Target, a chemotaxis response regulator protein-glutamate methylesterase from Archaea (possibly a single domain of it): MALNILIAEDNAFTSLQYNRILEKEGHKVVITKDGEECLQKYKDEKKKNMKKSQAEDPFDVVVLDQSMPKKTGKQVANEILKSTPNQRIIFASAYALGSDNSLTENFKDKVEFLQKPFSLKKLVRQIGN

Starting design, a minibinder of 77 residues: SDEDDEGLSEEEKEERARKEKEAALQSIKIISLLFIEEAKNSGKISKKLFNSLKKKLKTQTYDEILKAMNKLYNKVQ

Predicted complex (target, then binder):
């Protein structure tokens, strides 16, 4: 099933690899290079959806790197979940699950975690979940 | 978490994490080799640079590879 995927990742080589593998799997991928760009893109697409089709999340999944310029992955996730509580978010972090855990306690089952480093195969499996 | 207690000791969790890190390292090595081969075959990098980068991939850590490939990608745009 084709998914609409928003990705926030500041490493351009990593972004290229994510785009290649996920498009190969049949998904539509939007890459953003920092947290500010990601949040702005999310908000813009939400406004478009409200004008057209209504009630749909603008993306099927949002993949957020924790360590990004301008806004962290936590900051972006907080903003998105305030306006869109059911948005599926995958959070990529170098820290073990629970060690930097204010996000997990505040968002419970609505945020999935990938501990870095992970393979592209692992990313594909997580998204297809 | 309680789900980790459902069948995994701390030693088993550590072994799983080690295997996942190794899989990520091998994955990035393969992908990086394909990328530098593409760059060589398209004339964007020399055969000499390709051979040097390929040799470095054998011993680099995940983070070193990621940094090196990001630098190369930005240069060959």
């Amino acid at each position: 099933m084709a998914l609409n995927i928003l990705i926030a990742e500041d490493n351009a080589f990593t972004s290229l690899q994510y785009n290649r593998i996920l498009e190969k799997e049949g998904h539509k991928v939007v890459i953003t290079k920092d947290g500010e760009e990601c949040l702005q893109k999310y908000k813009d697409e939400k406004k478009k959806n409200m004008k057209k089709s209504q009630a749909e999340d603008p993306f099927d999944v949002v993949v957020l790197d924790q360590s990004m310029p301008k806004k962290t992955g936590k900051q972006v996730a907080n903003e998105i979940l305030k306006s869109t509580p059911n948005q599926r978010i995958i959070f990529a972090s170098a820290y073990a699950l629970g060690s930097d855990n204010s996000l997990t306690e505040n968002f419970k089952d609505k945020v999935e975690f990938l501990q870095k480093p992970f393979s592209l195969k692992k990313l594909v499996r997580q998204i297809g979940n | 978490s309680d789900e980790d207690d459902e069948g995994l000791s701390e030693e088993e969790k550590e072994e799983r994490a080690r295997k996942e890190k190794e899989a990520a390292l091998q994955s990035i090595k393969i992908i990086s080799l394909l990328f530098i081969e593409e760059a060589k075959n398209s004339g964007k990098i020399s055969k000499k640079l390709f051979n040097s980068l390929k040799k470095k991939l054998k011993t680099q850590t995940y983070d070193e590879i990621l940094k090196a490939m990001n630098k190369l990608y930005n240069k060959v745009q």

The site on the target comprised a helical patch (A12, F13, T14, L16, Q17 and R20), the preceding loop residue N11, and a stretch from P117 through F118, S119 and L120 to K122. The binder met it with helices 1 and 3. All structures and binding effects described here came from calculation rather than experiment. Substitutions always refer to the binder, and each variant was built on the running best.

Variant 1 was E20L + A24W + M69R. E20 had grazed target P117 and K122, A24 had rested against P117 and F118, and M69 against F13. Predicted binding was greatly reduced, and the model could not place the binder reliably. Tryptophan may have crowded a small space, or arginine may have put charge on a nonpolar surface, but the effects could not be separated.

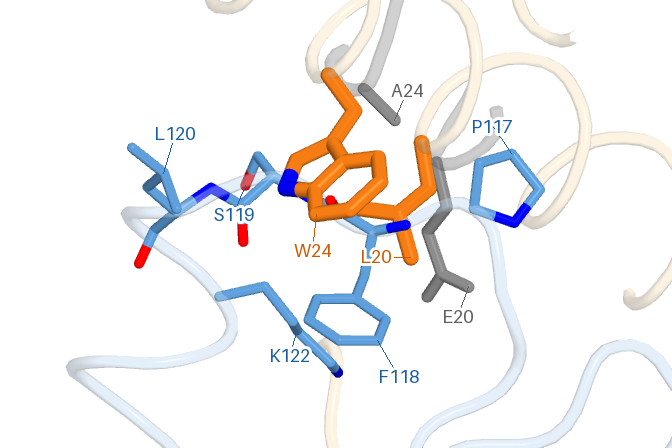
A24W and E20L, laid onto the earlier pose near target P117 to K122, with old side chains gray, new ones orange and target residues blue. Each close-up shows one of several predicted models, with close polar atoms joined by dashes; only those that persist from model to model count as bonds in the text.

Variant 2, D5Y + N70T, changed a loop residue without steady contacts and an asparagine that touched target N11 and hydrogen-bonded to the backbone of A12 and F13. It was superior by the score and became the running best. T70 hydrogen-bonded to target N11, Y5 brushed target L97, and binder S27 gained a hydrogen bond to the target's L120 backbone. The shorter side chain at 70 may have let the helices settle differently, though neither substitution was tested alone.

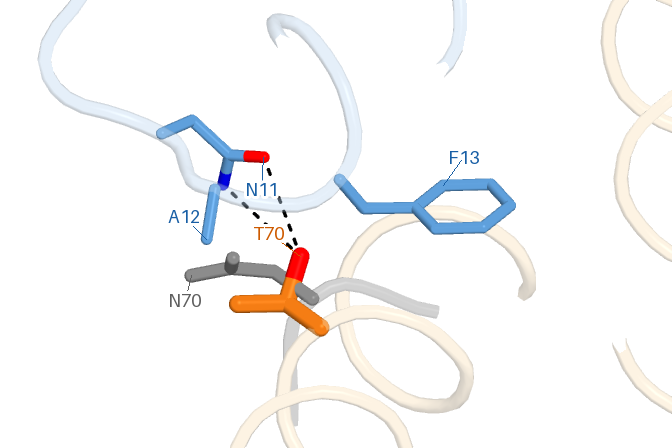
N70T beside target N11, A12 and F13.

In variant 3, E6R + E38S + L66F, E6 had been free of the target, E38 had formed a salt bridge with target R20, and L66 had lightly touched N11, F13 and T14. The calculation strongly disfavored it. The salt bridge disappeared and F66 leaned against target N11. Either the lost charge pair or a large ring beside a polar residue could have been costly.

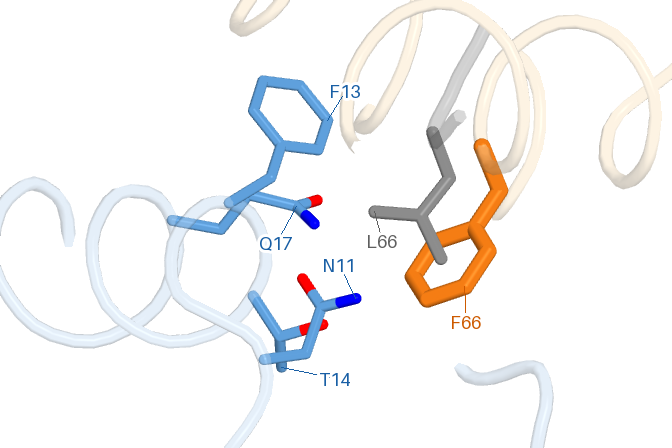
L66F near target N11, F13, T14 and Q17.

Variant 4 was D2N + R16T + N51D. Of these, only D2 had engaged the target, through a salt bridge with K122. Predicted binding was improved, and all three substitutions were carried forward. None of the new residues held a contact, although binder Y73 gained one with target F13. The contacts offered little explanation for the gain.

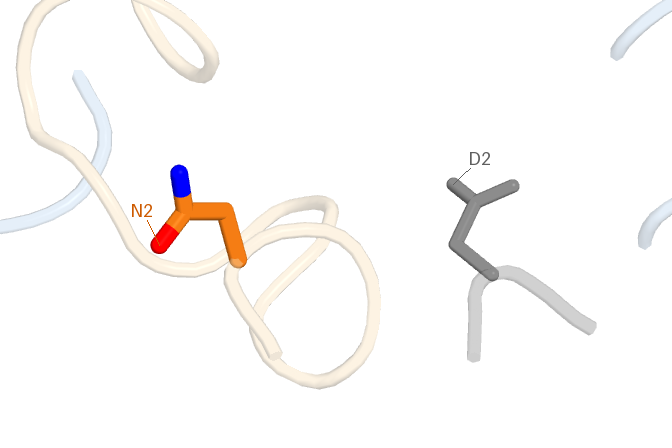
D2N, with the old binder laid onto the new pose and no target residue close enough to draw.

Variant 5, K21V + L66Q, replaced a lysine lying against target P117 and the leucine skimming N11, F13 and T14. By the model, it was less likely to bind. V21 still reached target P117, and Q66 hydrogen-bonded to T14. That bond may not have repaid the cost of taking glutamine out of water, and valine is a poorer helix former than lysine.

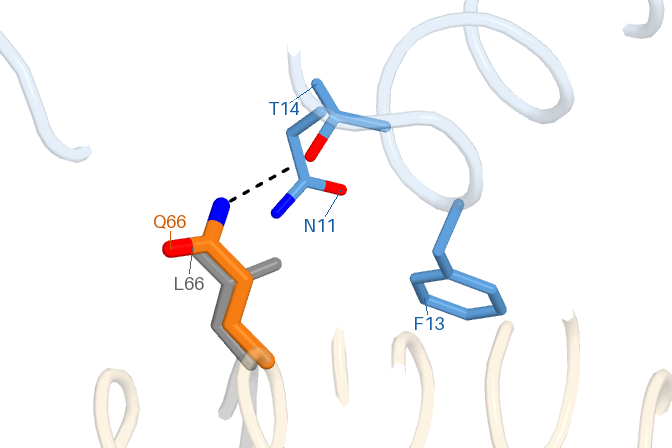
L66Q near target N11, F13 and T14.

Variant 6 combined A24L + F35Y + E38N, at positions that had contacted target P117 and F118, F13, and R20, respectively. Predicted binding was essentially unchanged, so the running best stood. L24 met target F118 and S119, Y35 covered F13 and L16, and binder I28 reached F13 and Q17. The salt bridge to target R20 and the hydrogen bond from binder S27 were lost. Gains and losses apparently balanced, which suggested that the bridge was not indispensable.

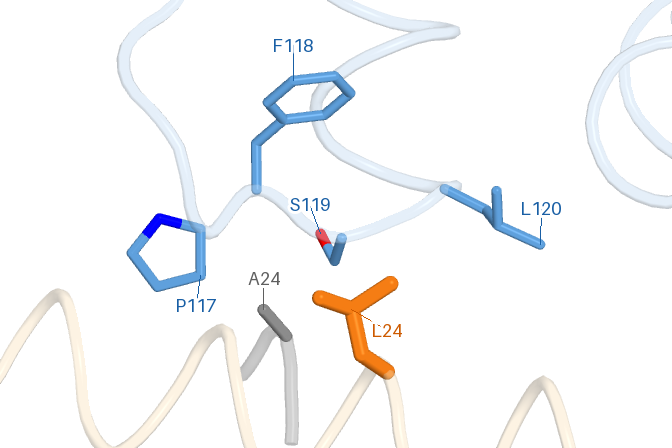
A24L beside target P117, F118, S119 and L120.

In variant 7, E10P + E20F + S52N, only E20 had reached the target, lightly, at P117 and K122. The variant was inferior by the score. F20 lay along target K122, while the other new residues made no steady contact. Removing an acid near a lysine may have hurt, as may placing proline in helix 1.

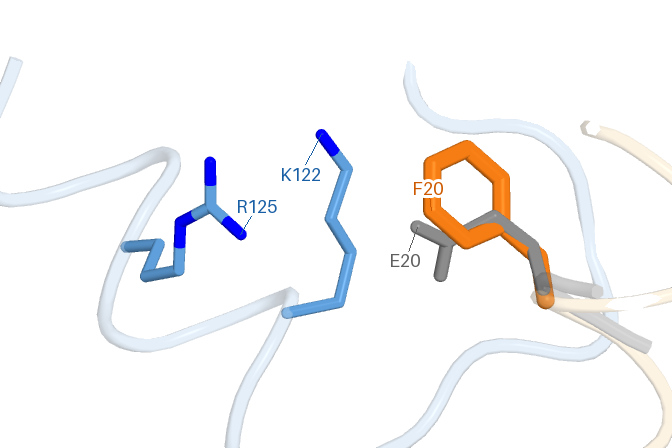
E20F near target K122 and R125.

Variant 8 carried D4E alone, at a loop position with no lasting target contact. It was about equal by the score and was not kept. E4 also stayed clear of the target, so lengthening this acid presumably mattered little.

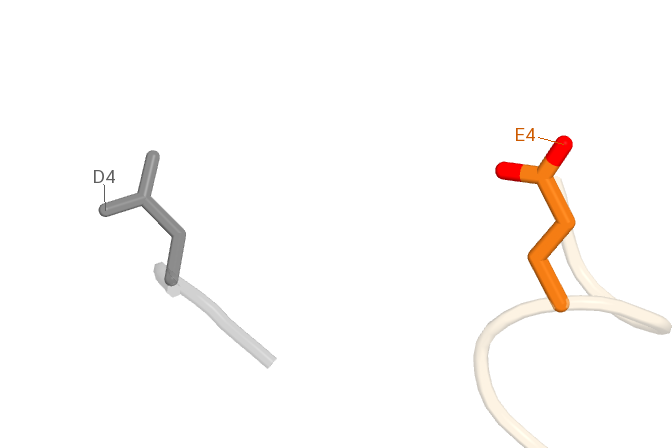
D4E, with the old binder laid onto the new pose and no target residue in range.

Variant 9, A24P + F35M, altered the alanine against target P117 and F118 and the ring against F13. It was far less likely to bind, by the model. Both new residues kept those partners, but binder K21 lost target P117. Proline lacks the amide hydrogen that a helix needs and may have distorted helix 1, while methionine gave up an aromatic pairing.

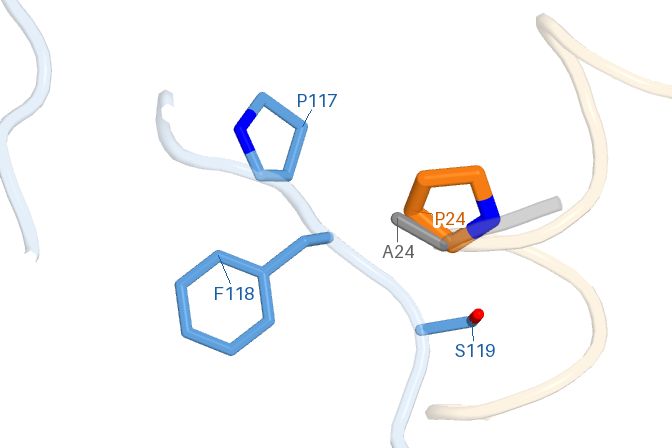
A24P beside target P117, F118 and S119.

Variant 10, A24M + F35M, changed the same residues facing target P117, F118 and F13. Predicted binding fell sharply. M24 extended to target S119 and M35 to L16, but binder S27 lost its hold on S119 and the L120 backbone, and binder I31 lost L120. Variant 6 had suffered similar losses without penalty while keeping a ring at 35, so F35M, shared with variant 9, was a plausible but unproven cause.

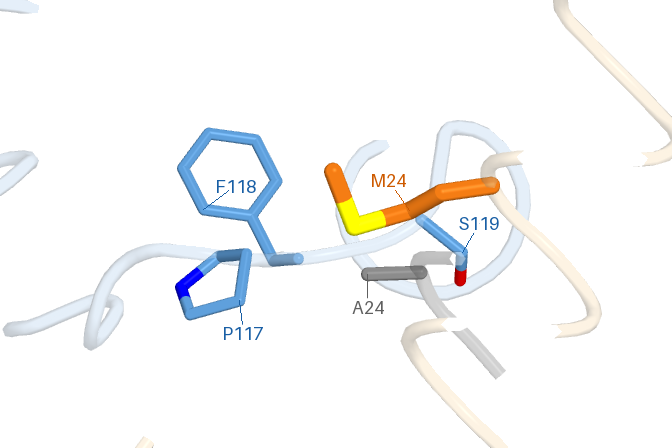
A24M beside target P117, F118 and S119.

Variant 11 was I31Y + Y62M + T70S. I31 had contacted target Q17 and L120, Y62 had covered P117, and T70 had hydrogen-bonded to N11. The variant was far inferior by the score. Y31 retained only target L120, M62 stayed on P117, S70 lost the hydrogen bond, and binder Y73 left F13. Several anchors seemed to have loosened together, so no single substitution could be blamed.

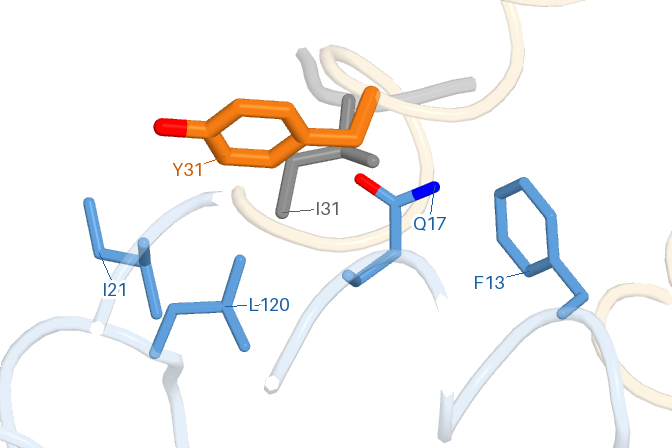
I31Y among target F13, Q17, I21 and L120.

Variant 12, E20R + I31L + L66F, replaced the light contacts of E20 (target P117, K122) and L66 (N11, F13, T14), along with the isoleucine against Q17 and L120. It was heavily disfavored by the calculation. The new arginine touched target Q115 and hydrogen-bonded to the backbone of K116 and P117, L31 kept the same partners, and F66 again met N11. Positive charge near target K122 may have been unwelcome, and L66F recurred from variant 3.

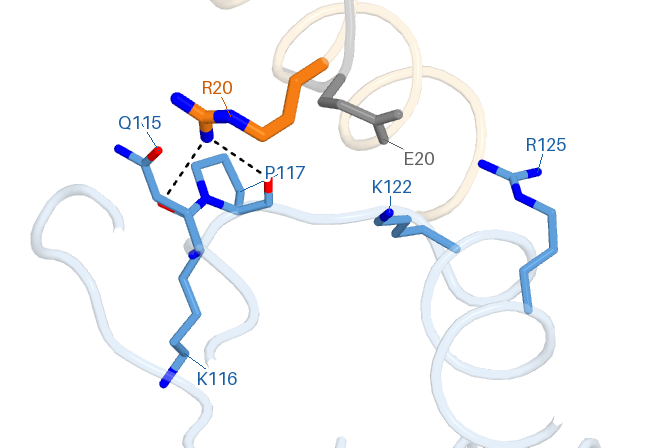
E20R near target Q115, K116, P117, K122 and R125.

Variant 13, K19Q, changed a helix 1 lysine that had no steady partner on the target. The calculation showed no real preference, and the substitution was dropped. Q19 was equally unengaged, as expected of an exchange outside the interface.

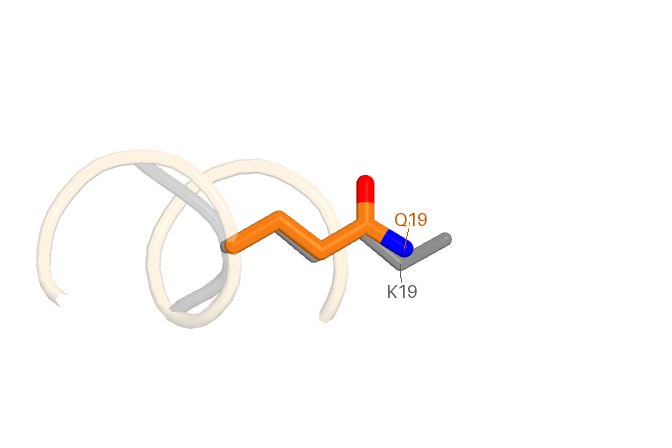
K19Q, with no target residue close enough to draw.

In variant 14, I31R + E38D + Y62L, the old residues had met target Q17 and L120, R20, and P117, respectively. The model found it much less likely to bind and produced no dependable pose. Arginine at 31 would have brought charge against target L120, a likely penalty, compounded perhaps by a shorter acid at 38 and the lost ring at 62.

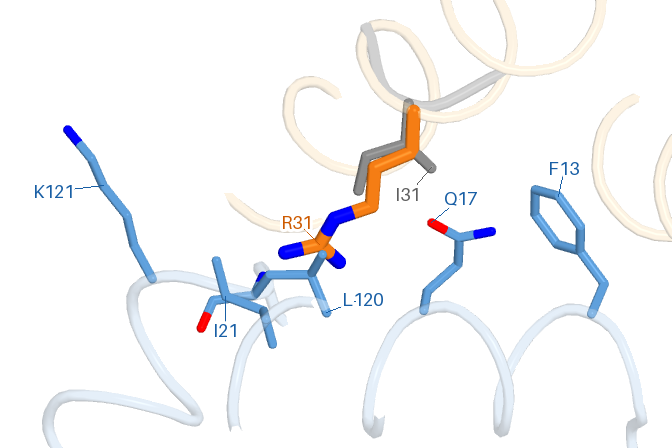
I31R, laid onto the earlier pose near target F13, Q17, I21, L120 and K121.

Variant 15, E3A + E14K + K56G, involved residues that all lacked stable target contacts. Predicted binding hardly moved, and the running best was retained. The replacements also stayed off the target, which probably explained why even a charge reversal was tolerated.

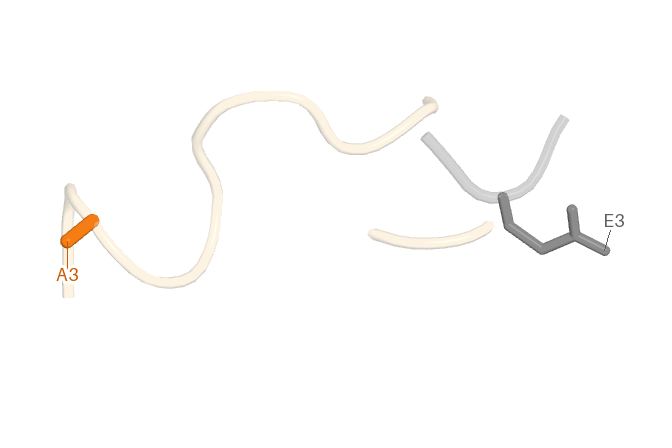
E3A, with the old binder laid onto the new pose and no target residue nearby.

Variant 16 was A24Y + I31L + E38D, at positions that had engaged target P117 and F118, Q17 and L120, and R20. By the score it was much inferior. The binder adopted a different pose, with Y24 against target D65, S67 and K116, and L31 against T14 and L120, while D38 still paired with R20. Tyrosine was probably too large for the space that alanine had occupied.

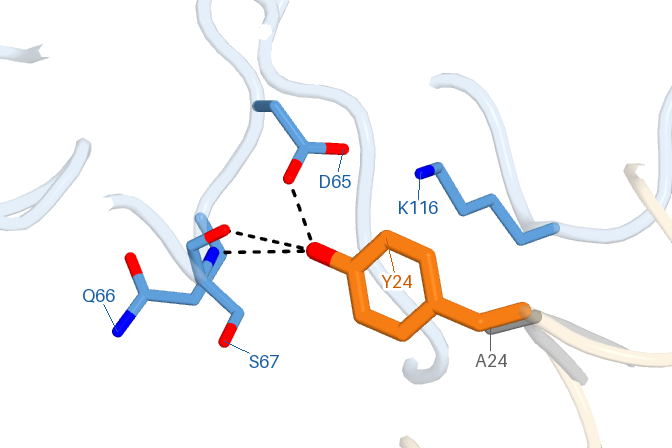
A24Y near target D65, Q66, S67 and K116, with the old binder laid onto the new pose.

Variant 17 combined S27G + I31M + Y62R. S27 had touched target S119 and bonded to the L120 backbone, I31 had met Q17 and L120, and Y62 had met P117. Predicted binding dropped steeply. In a shifted pose, G27 only brushed target P117, M31 lay against Y18 and L120, and R62 paired with D10. Losing both the serine hydroxyl and the ring over the proline may have released the binder from its original seat.

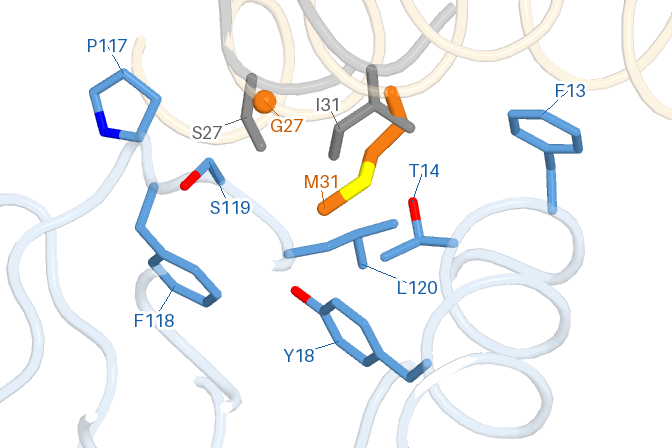
I31M and S27G near target F13, Y18 and P117 to L120, with the old binder laid onto the new pose.

In variant 18, A24E + F35L + N74D, A24 had faced target P117 and F118, F35 had faced F13, and N74 had grazed A12. The calculation disfavored it by a wide margin. The pose changed, leaving E24 close to the target acids E9, D10 and D65, while L35 kept F13 and D74 lost contact. A charged side chain presumably suited neither the original nonpolar patch nor these acidic neighbors.

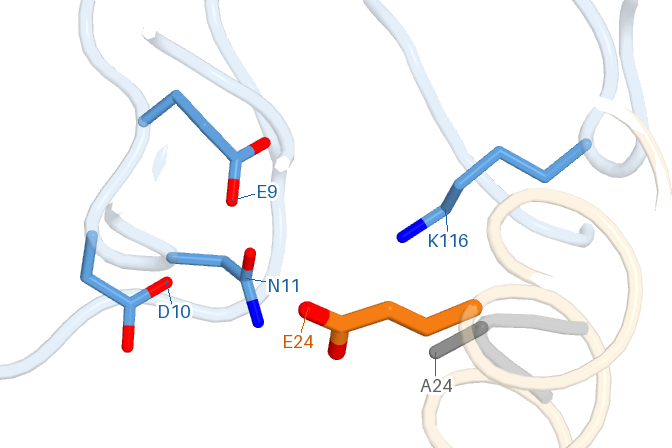
A24E near target E9, D10, N11 and K116, with the old binder laid onto the new pose.

Variant 19 carried I31F alone, replacing the isoleucine against target Q17 and L120. It was favored by the calculation and became the running best. F31 kept both partners and added target F13, L16 and R20. Elsewhere, binder E20 formed a salt bridge with target K122, F35 reached L16, and L66 settled against F13. The ring appeared to fill the space between the two parts of the site. Tyrosine had not done so in variant 11, perhaps because of its hydroxyl or the accompanying substitutions.

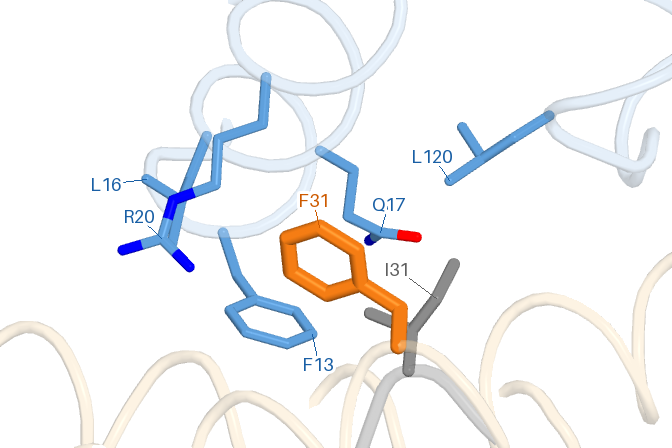
I31F among target F13, L16, Q17, R20 and L120.

Variant 19 was the best design overall, carrying D2N + D5Y + R16T + I31F + N51D + N70T. It was far superior to the start by the score, and its interface was predicted with confidence.

Final design: SNEDYEGLSEEEKEETARKEKEAALQSIKIFSLLFIEEAKNSGKISKKLFDSLKKKLKTQTYDEILKAMTKLYNKVQ

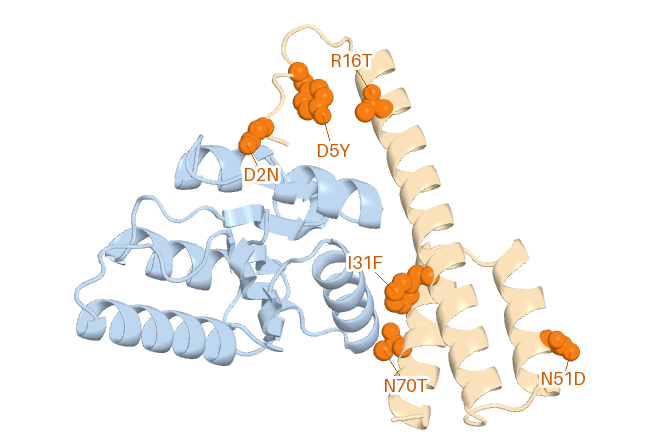
The final complex, with the target pale blue, the binder pale orange and the side chains that differ from the start as orange spheres.

The predictions favored a binder that surrounded target F13 with nonpolar side chains: F31, F35, L66, M69 and Y73. Phenylalanine at 31, reaching across to target L120, had the most direct support, and position 35 appeared to prefer an aromatic ring. At target P117 and F118, the favored arrangement was the small binder A24, with Y62 over the proline, although leucine at 24 was tolerated in one combination. Binder S27 and T70 supplied short hydrogen-bonding side chains for the target's L120 backbone and N11, while the acids E20 and E38 matched target K122 and R20.

The calculations argued against proline within helix 1, large rings or charge at 24, arginine at 31, phenylalanine at 66, and giving up the acid at 20 or the tyrosine at 62. These cautions all came from combined substitutions and so remained inferences. Changes away from the interface mostly left predicted binding unchanged, and a new contact seldom helped when established ones were disturbed.